A binder for this site on the DUF4833 domain-containing protein from Hymenobacter faced a mixed chemical problem. Aromatic and aliphatic side chains lay among charged groups and open stretches of backbone, spread over helices, strands and loops. Covering such a surface means displacing water, which pays off over greasy patches but costs energy wherever a polar group loses its partner.

Target sequence: MSILTLWPALLLALLARTTSPTVPPPLTFPVPAGVPNQLFYLQRDPNTNTVIYQLNVNSAGKVEDEEPINVFWIRYDEQGQRKDLNFIQRKFAYGLTATKLAPDKYELKFAAYSKVPFLLMKSSVDKAFHVFTVVGGKQIVLTRVYLRIEGGTFWVPNVRYIEFKGWNAATREPIVARVNV

The starting design, a 66-residue minibinder: GLSFNQTAEVTWRLKKRMGIDDPRIMFLPPDELTDEEDLAKVSTFISGQVIAAGRPELIQEVIREV

Predicted starting complex, target first:
């Protein structure tokens, strides 16, 4: 059969759901706690399952150059257990590509969305690694990424915006910036 | 047909070659789909964008490369 793997999944998707245009109410999301070396986390509708982005350091405290970020689920919509990303989720969706720019400095990009790149580097102020980005002219020490999804279809979700939350690097005030999709 | 790994590689090459950069892929619900279903969703989305851009022949070109 020369047909790719598309047919069974297409049939399952069509049978599983027909969605009308609706605007689901925003969920109340948990804030991750107790994750050592956490840099930021990602949440998106329609459930509270959360992707953690964690600095990957060895026992000497050095960043692992070949994979500087560990990425995994905390399944809050279940019982809060940690779970690995599967290969497809990592490669196409939630994973990061990392490019080493210098010792202890990396450019990071989401596999699915590279228009907002990040810098992983040590802050000269607190000597800790943080993820830095610029969104809407605002420099942010990133703590949270949120994808607002307002209905759509199973195959074409209606992603309204991506929200970047964290701290203003200069003033240390909380900051939120959005990119419309 | 193509294996799981071959389909993933074709899909990745199409994504890169077409410059597809779309946060809608982050909609993959981790606890509702298998690896195969996640791949089918992503490959369908990517291939659909290739076809909509008027370049369906590219899909077969990339398949031949893998």
């Amino acid at each position: 059969m020369s047909i790719l793997t598309l047919w069974p999944a297409l049939l399952l998707a069509l049978l599983a759901r027909t969605t009308s245009p609706t605007v689901p109410p925003p969920l109340t999301f948990p804030v991750p706690a107790g994750v050592p070396n956490q840099l930021f986390y990602l949440q998106r509708d329609p459930n509270t399952n959360t992707v953690i982005y964690q600095l990957n350091v060895n026992s000497a405290g050095k960043v692992e150059d070949e994979e500087p970020i560990n990425v995994f689920w905390i399944r809050y919509d279940e019982q809060g257990q940690r779970k690995d990303l599967n290969f497809i989720q990592r490669k196409f969706a939630y994973g990061l590509t990392a490019t080493k720019l210098a010792p202890d400095k990396y450019e990071l990009k989401f596999a699915a969305y590279s228009k907002v790149p990040f810098l992983l580097m040590k802050s000269s102020v607190d000597k800790a690694f943080h993820v830095f980005t610029v969104v809407g002219g605002k420099q942010i020490v990133l703590t949270r990424v949120y994808l607002r999804i307002e209905g759509g279809t199973f195959w074409v979700p209606n992603v309204r915006y991506i929200e970047f939350k964290g701290w203003n690097a200069a003033t240390r005030e909380p900051i939120v910036a959005r990119v419309n999709v | 047909g193509l294996s799981f790994n071959q389909t993933a590689e074709v899909t990745w090459r199409l994504k890169k070659r077409m410059g597809i950069d779309d946060p809608r892929i982050m909609f993959l619900p981790p606890d509702e789909l298998t690896d195969e279903e996640d791949l089918a969703k992503v490959s369908t989305f990517i291939s659909g964008q290739v076809i909509a851009a008027g370049r369906p022949e590219l899909i077969q070109e990339v398949i031949r490369e893998v």

Every structure and outcome here was computed, and none has been confirmed by experiment. Each mutant was made from, and compared with, the best design so far, called the template.

## Mutant 1: T7K and E37K

The T7K/E37K mutant's predicted affinity sank far below the template's. Neither binder position touched the target steadily before or after, though contacts elsewhere slipped, including that of binder Ile25 with target Ala112. The added positive charge may have acted indirectly, but the local contacts did not explain the drop.

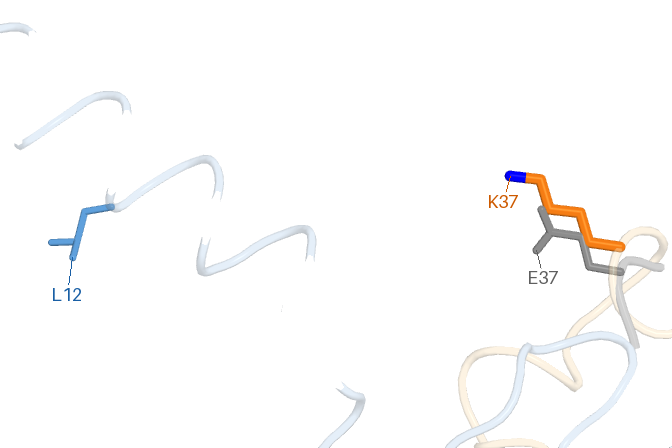
E37K near target Leu12, with the old side chain in gray, the new one in orange and the target in blue. Dashes in these pictures mark polar contacts in a single prediction; a bond that most other predictions lack is treated as absent in the text.

## Mutant 2: L2R and L33V

In the L2R/L33V mutant, modelled recognition of the target was about equal to the template's. Neither of these binder loop leucines had a steady partner. The new Arg2 only grazed target Ser2 and Leu4, and Val33 brushed target Asn86, suggesting that both were peripheral. The changes were not kept.

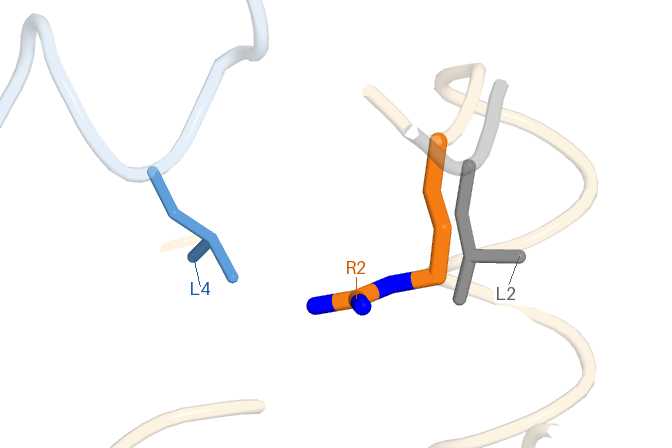
L2R beside target Leu4.

## Mutant 3: K15I and P30Q

With K15I and P30Q, the predicted association deteriorated sharply. Lys15, in the binder's first helix, had hydrogen-bonded to the backbone of target Ala111, while loop residue Pro30 made only glancing contacts. The mutant could not be placed reliably on the target. Isoleucine's side chain cannot donate that bond, and losing proline may have loosened the loop, so either change could have been responsible.

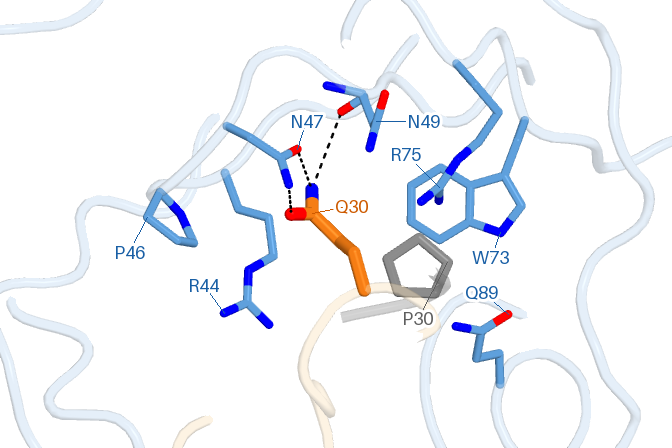
P30Q among target Arg44, Asn49, Arg75, Gln89 and their neighbors.

## Mutant 4: K15L and R24V

The K15L/R24V mutant's computed affinity fell far below the template's, and its binding geometry became uncertain. Binder Lys15 again lost its hydrogen-bonding group. In the binder's second helix, Arg24 had rested against target Val156, Pro157 and Val159, and valine is both shorter and a poorer helix former. Both Lys15 replacements thus fared badly, although neither was tested alone.

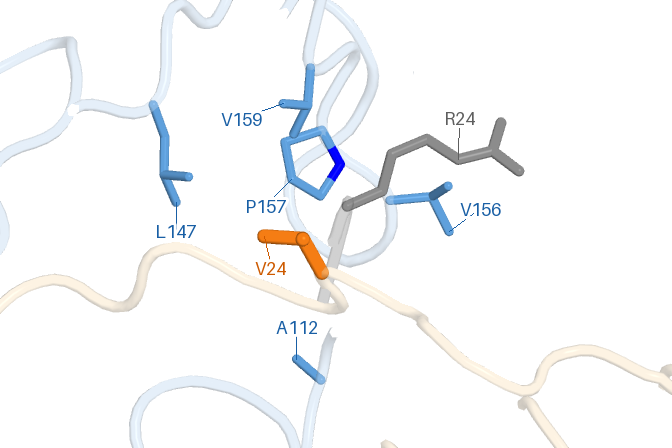
R24V with target Ala112, Leu147, Val156, Pro157 and Val159.

## Mutant 5: M26T and V42Q

In the M26T/V42Q mutant, recognition was predicted to be much poorer, and no dependable arrangement of the complex emerged. Met26, in the binder's second helix, had filled a hydrophobic pocket lined by target Leu42, Ala93, Tyr94, Phe110, Ala112 and Leu147. Val42, in its third helix, had leaned on target Phe92. A short threonine and a polar glutamine probably suited these oily surroundings poorly.

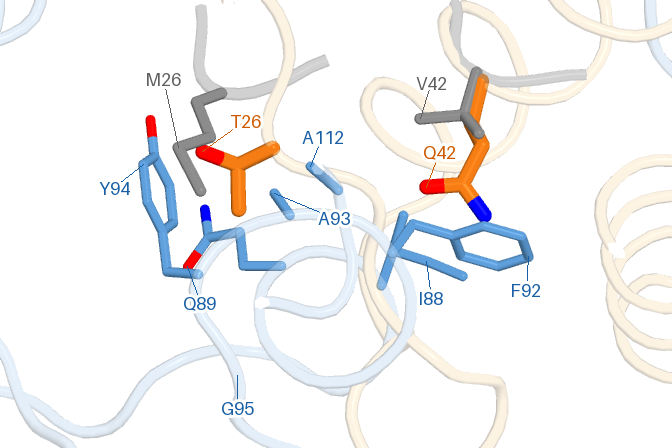
M26T and V42Q laid onto the template's pose, near target Ile88, Phe92, Ala93, Tyr94 and Ala112.

## Mutant 6: D21A and K41M

With D21A and K41M, the modelled association weakened greatly. Asp21, in a binder loop, had hydrogen-bonded to the backbone of target Tyr113, Ser114 and Lys115, and to the serine's side chain, whereas alanine held no steady contact. Binder Lys41 had bonded to the backbone of target Phe154 and lain against Phe154 and Trp155, but methionine merely skimmed Trp155. The binder shifted, plausibly because it had lost polar anchors on both sides of the site.

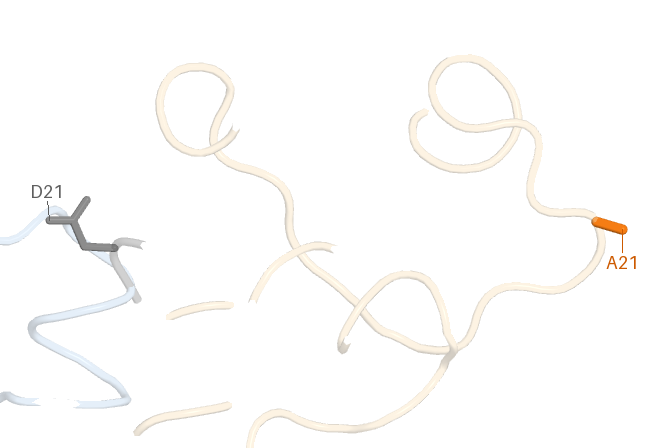
D21A, with the old binder laid onto the new pose and no target residue close enough to draw.

## Mutant 7: W12E and M26W

The W12E/M26W mutant's affinity was predicted to drop below the template's. In the binder's first helix, Glu12 kept tryptophan's contacts with target Lys91 and Phe92 and added a salt bridge to Lys91. Binder Trp26 retained methionine's pocket partners and also reached target Tyr113 and Ile162. These gains did not explain the result. Crowding in the pocket or lost aromatic surface at position 12 may have outweighed them.

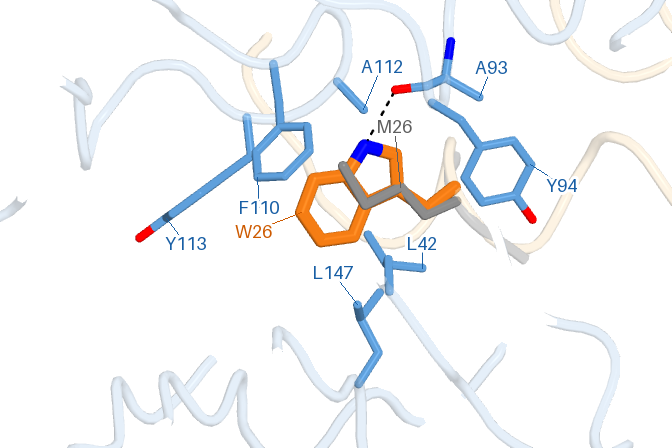
M26W among target Leu42, Ala93, Tyr94, Phe110, Ala112, Tyr113 and Leu147.

## Mutant 8: A8R and D38E

In the A8R/D38E mutant, computed recognition was poorer than in the template. Binder Ala8 had scarcely touched target Phe87 and Ile88. Arginine settled against both, while binder Phe4 lost them. In the binder's third helix, Glu38 preserved aspartate's hydrogen bonds to target Asn86 and Gln89 but gave up its contact with Ile88. The longer side chains may have disturbed an already close fit.

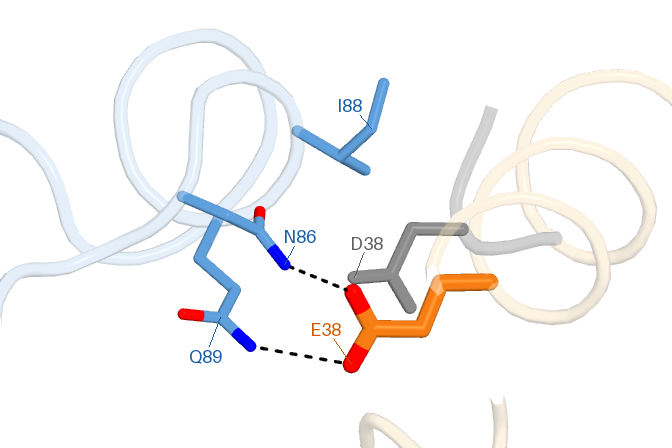
D38E beside target Asn86, Ile88 and Gln89.

## Mutant 9: R24F

With R24F alone, the predicted association deteriorated. The ring kept arginine's contacts with target Val156 and Pro157 but traded Val159 for Trp155. Nearby binder backbone gained hydrogen bonds to target Arg44, while binder Met26 lost its contact with target Leu42 and its bond to Tyr94. Accommodating the ring seemed to come at the expense of the second helix's seat in the pocket.

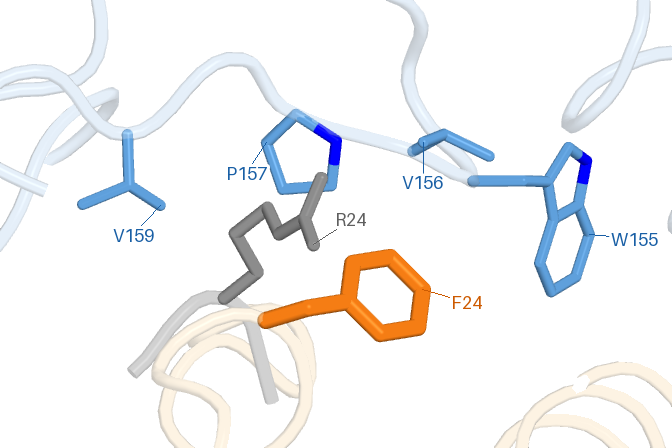
R24F with target Trp155, Val156, Pro157 and Val159.

## Mutant 10: M26F and D35E

The M26F/D35E mutant's predicted affinity rose above the template's, and both changes were carried forward. Binder Phe26 occupied the hydrophobic pocket, gaining target Tyr113 and losing Tyr94. In the third helix, binder Glu35 stayed against target Asn86 but hydrogen-bonded to the backbone of Phe87 instead. An apolar ring plausibly suited the pocket and glutamate offered extra reach, but their contributions could not be separated.

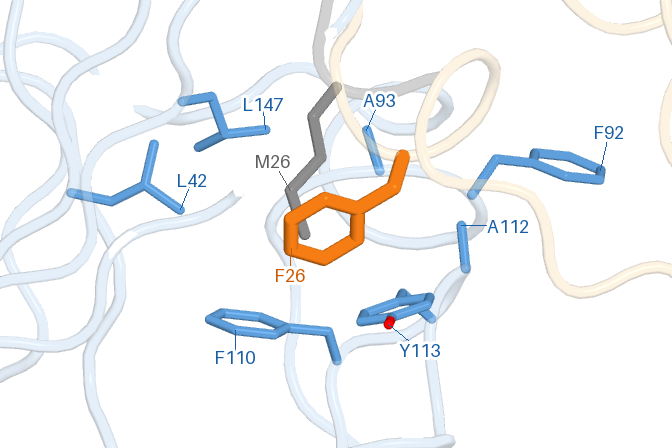
M26F among target Leu42, Phe92, Ala93, Phe110, Ala112, Tyr113 and Leu147.

## Mutant 11: E32I and A40L

In the E32I/A40L mutant, modelled recognition roughly matched the template's. Binder loop residue Glu32 had sat near the like charge of target Glu78, and isoleucine removed that pairing while only brushing target Arg75. Binder Ala40 had grazed target Trp155, and leucine found no steady partner. The extra hydrophobic surface apparently went unused, and neither change was kept.

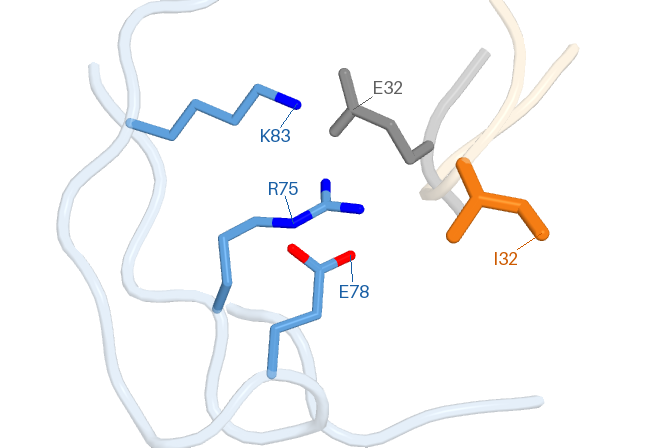
E32I near target Arg75, Glu78 and Lys83.

## Mutant 12: E32K

With E32K, the computed association held about steady, and the template stayed as it was. Reversing the charge near target Glu78 might have created a salt bridge, but the lysine made no lasting contact, and binder Asp31 now lay near Glu78 instead. Acidic, apolar and basic residues had all fared similarly here, suggesting a tolerant position.

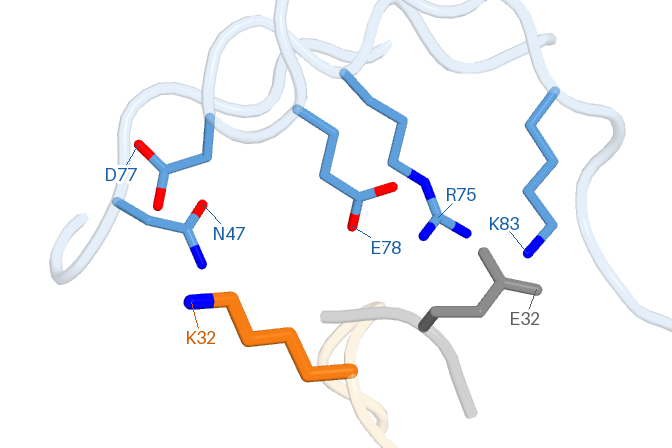
E32K near target Asn47, Arg75, Asp77, Glu78 and Lys83.

## Mutant 13: F26R

The F26R mutant's predicted affinity plunged far below the template's. Arginine touched target Ala93, Tyr94, Ala112 and Leu147, but lost phenylalanine's contacts with Leu42, Phe110 and Tyr113. Binder Asp21 also lost a hydrogen bond to target Ser114. This single change gave the clearest evidence about the pocket, where the likely cost was stripping water from a charge in apolar surroundings.

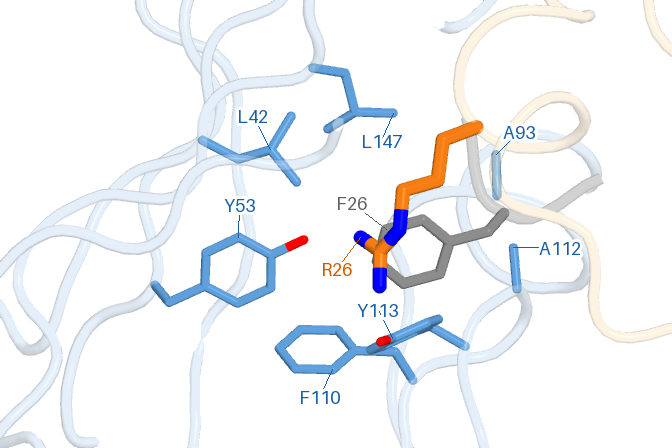
F26R among target Leu42, Tyr53, Ala93, Phe110, Ala112, Tyr113 and Leu147.

## Mutant 14: I25K and F27Y

In the I25K/F27Y mutant, recognition was expected to be poorer than in the template. Both changes lay in the binder's second helix. Ile25 had rested on target Ala112, whereas lysine found no steady partner. Phe27 had contacted target Arg44, Leu147 and Val159, while tyrosine only grazed Trp155. Added polarity probably suited this largely hydrophobic face badly, though either change could have dominated.

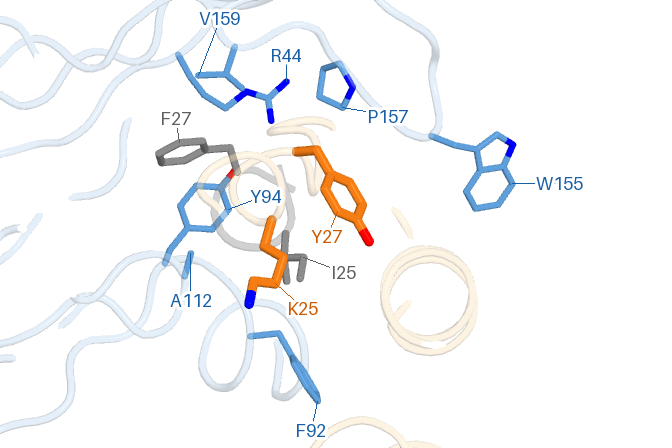
I25K and F27Y with target Arg44, Phe92, Tyr94, Ala112, Trp155, Pro157 and Val159.

## Mutant 15: F26M and F27A

With F26M and F27A, the predicted association improved, and this mutant became the template. Binder Met26 recovered its packing against target Tyr94 and its backbone hydrogen bond to that residue. Ala27 gave up phenylalanine's contacts and tucked against target Ile149 and Pro157, while binder Leu28 also reached Pro157. Trimming position 27 may have let the helix settle better. Methionine's own merit over phenylalanine remained open, since each swap between them came with another change.

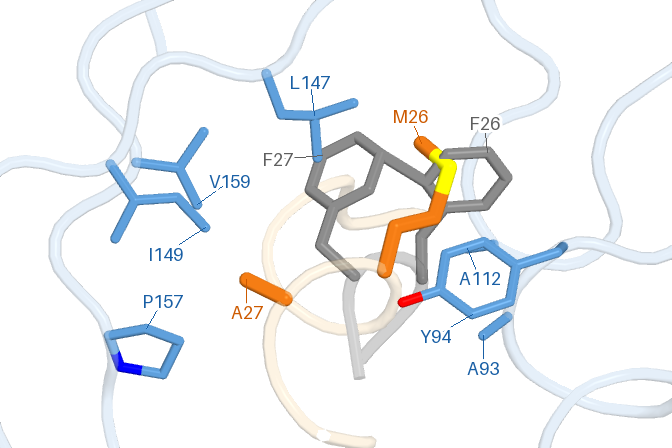
F26M and F27A with target Ala93, Tyr94, Ala112, Leu147, Ile149, Pro157 and Val159.

## Mutant 16: D22W and T44D

The D22W/T44D mutant's modelled affinity fell far below the template's. Binder loop position 22 kept its backbone hydrogen bond to target Ala112, but Asp44, in the third helix, lost threonine's contact with target Trp155. The binder moved, and its Asp21 lost a bond to the backbone of target Tyr113. Either the bulky indole or a charge placed beside an aromatic surface could have driven the shift.

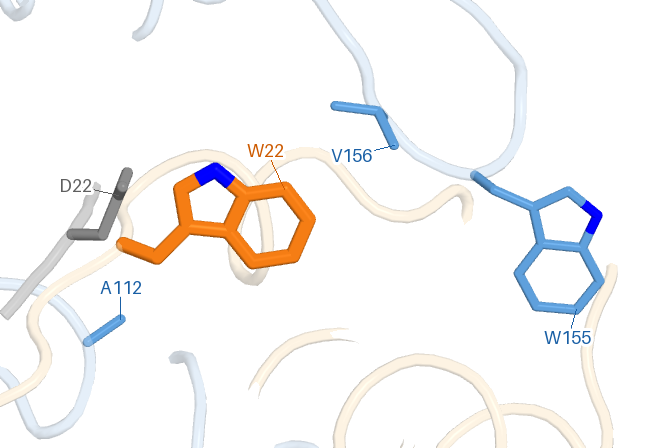
D22W near target Ala112, Trp155 and Val156.

## Mutant 17: P29L

In the P29L mutant, predicted recognition improved over the template, and the change was kept. Pro29, in the loop after the binder's second helix, had touched target Gln89 and Ala93. Leucine lay against Ile88 and Gln89, and its backbone hydrogen-bonded to target Arg44 and Tyr94. The backbones of binder Met26 and Ala27 gained bonds to Arg44 too. Replacing proline frees an amide NH and relaxes the chain, which probably helped this network form.

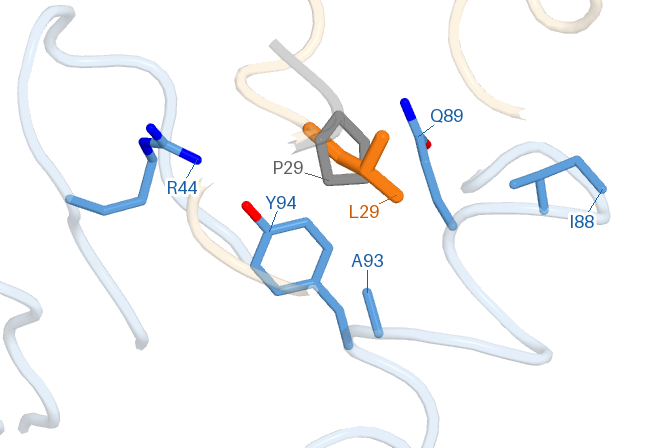
P29L, with the old binder laid onto the new pose, near target Arg44, Ile88, Gln89, Ala93 and Tyr94.

## Mutant 18: P30D and D38S

With P30D and D38S, the computed association stayed about level, and neither change was adopted. Binder Pro30 had bonded to target Asn47 through its backbone. Aspartate also bonded to Asn47 and added a salt bridge to target Arg44. However, binder Leu29 lost its bond to Arg44, binder Asp31 lost its salt bridge to target Lys83, and Ser38 lacked Asp38's bond to target Gln89. Gains and losses seemed to cancel.

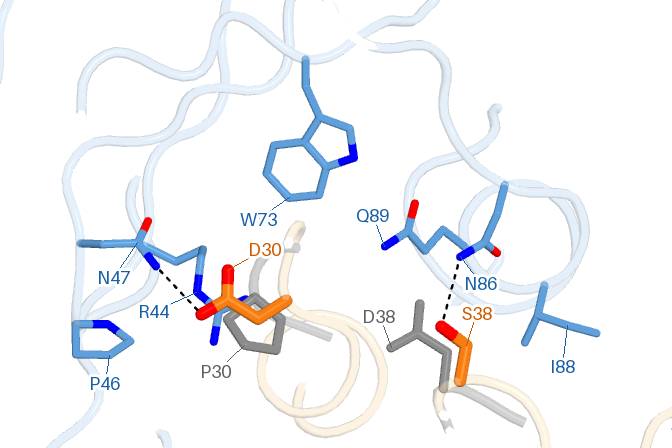
P30D and D38S with target Arg44, Pro46, Asn47, Trp73, Asn86, Ile88 and Gln89.

## What this target wants

The best design overall was mutant 17, which differed from the start by F27A, P29L and D35E. It was predicted to bind far better than the starting design, with a confidently modelled interface.

Its sequence: GLSFNQTAEVTWRLKKRMGIDDPRIMALLPDELTEEEDLAKVSTFISGQVIAAGRPELIQEVIREV

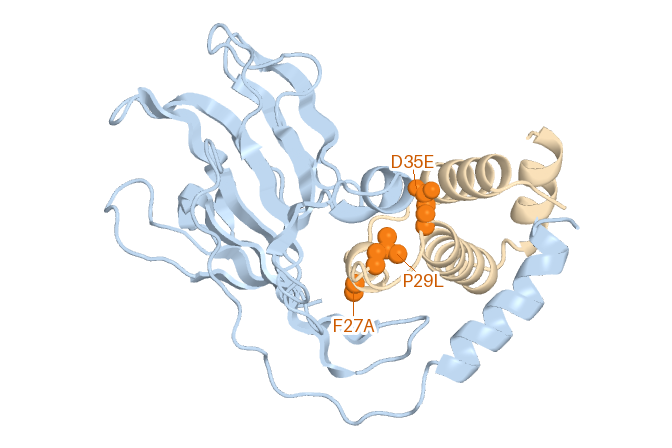
The whole final complex, with the target in pale blue, the binder in pale orange and the side chains that differ from the start as orange spheres.

The predictions favored an interface centered on the binder's second helix. Position 26 called for a sizable apolar side chain, methionine or phenylalanine, in the pocket around target Phe110, Ala112 and Leu147. Around it, the best design had arginine at 24, hydrophobic isoleucine at 25 and small alanine at 27. Leucine was favored over proline at 29, where the backbone bonded to target Arg44 and Tyr94.

Polar anchors surrounded this core. Binder Lys15, Asp21, Glu35 and Lys41 all hydrogen-bonded to target backbone, and Asp38 engaged target Asn86 and Gln89. Binder Trp12 and Val42 covered target Phe92, while Thr44 met target Trp155. These positions were only changed in pairs, so their individual importance was less certain. Binder positions 2, 32, 33 and 40 tolerated the replacements tried.

The clearest things to avoid were arginine at binder position 26 and, less severely, phenylalanine at 24. Paired changes also argued against removing the polar anchors, making the hydrophobic contacts polar, or introducing lysines at both 7 and 37. Extra bulk was no guarantee of a gain: the predictions favored a snug apolar core with hydrogen bonds intact around its rim.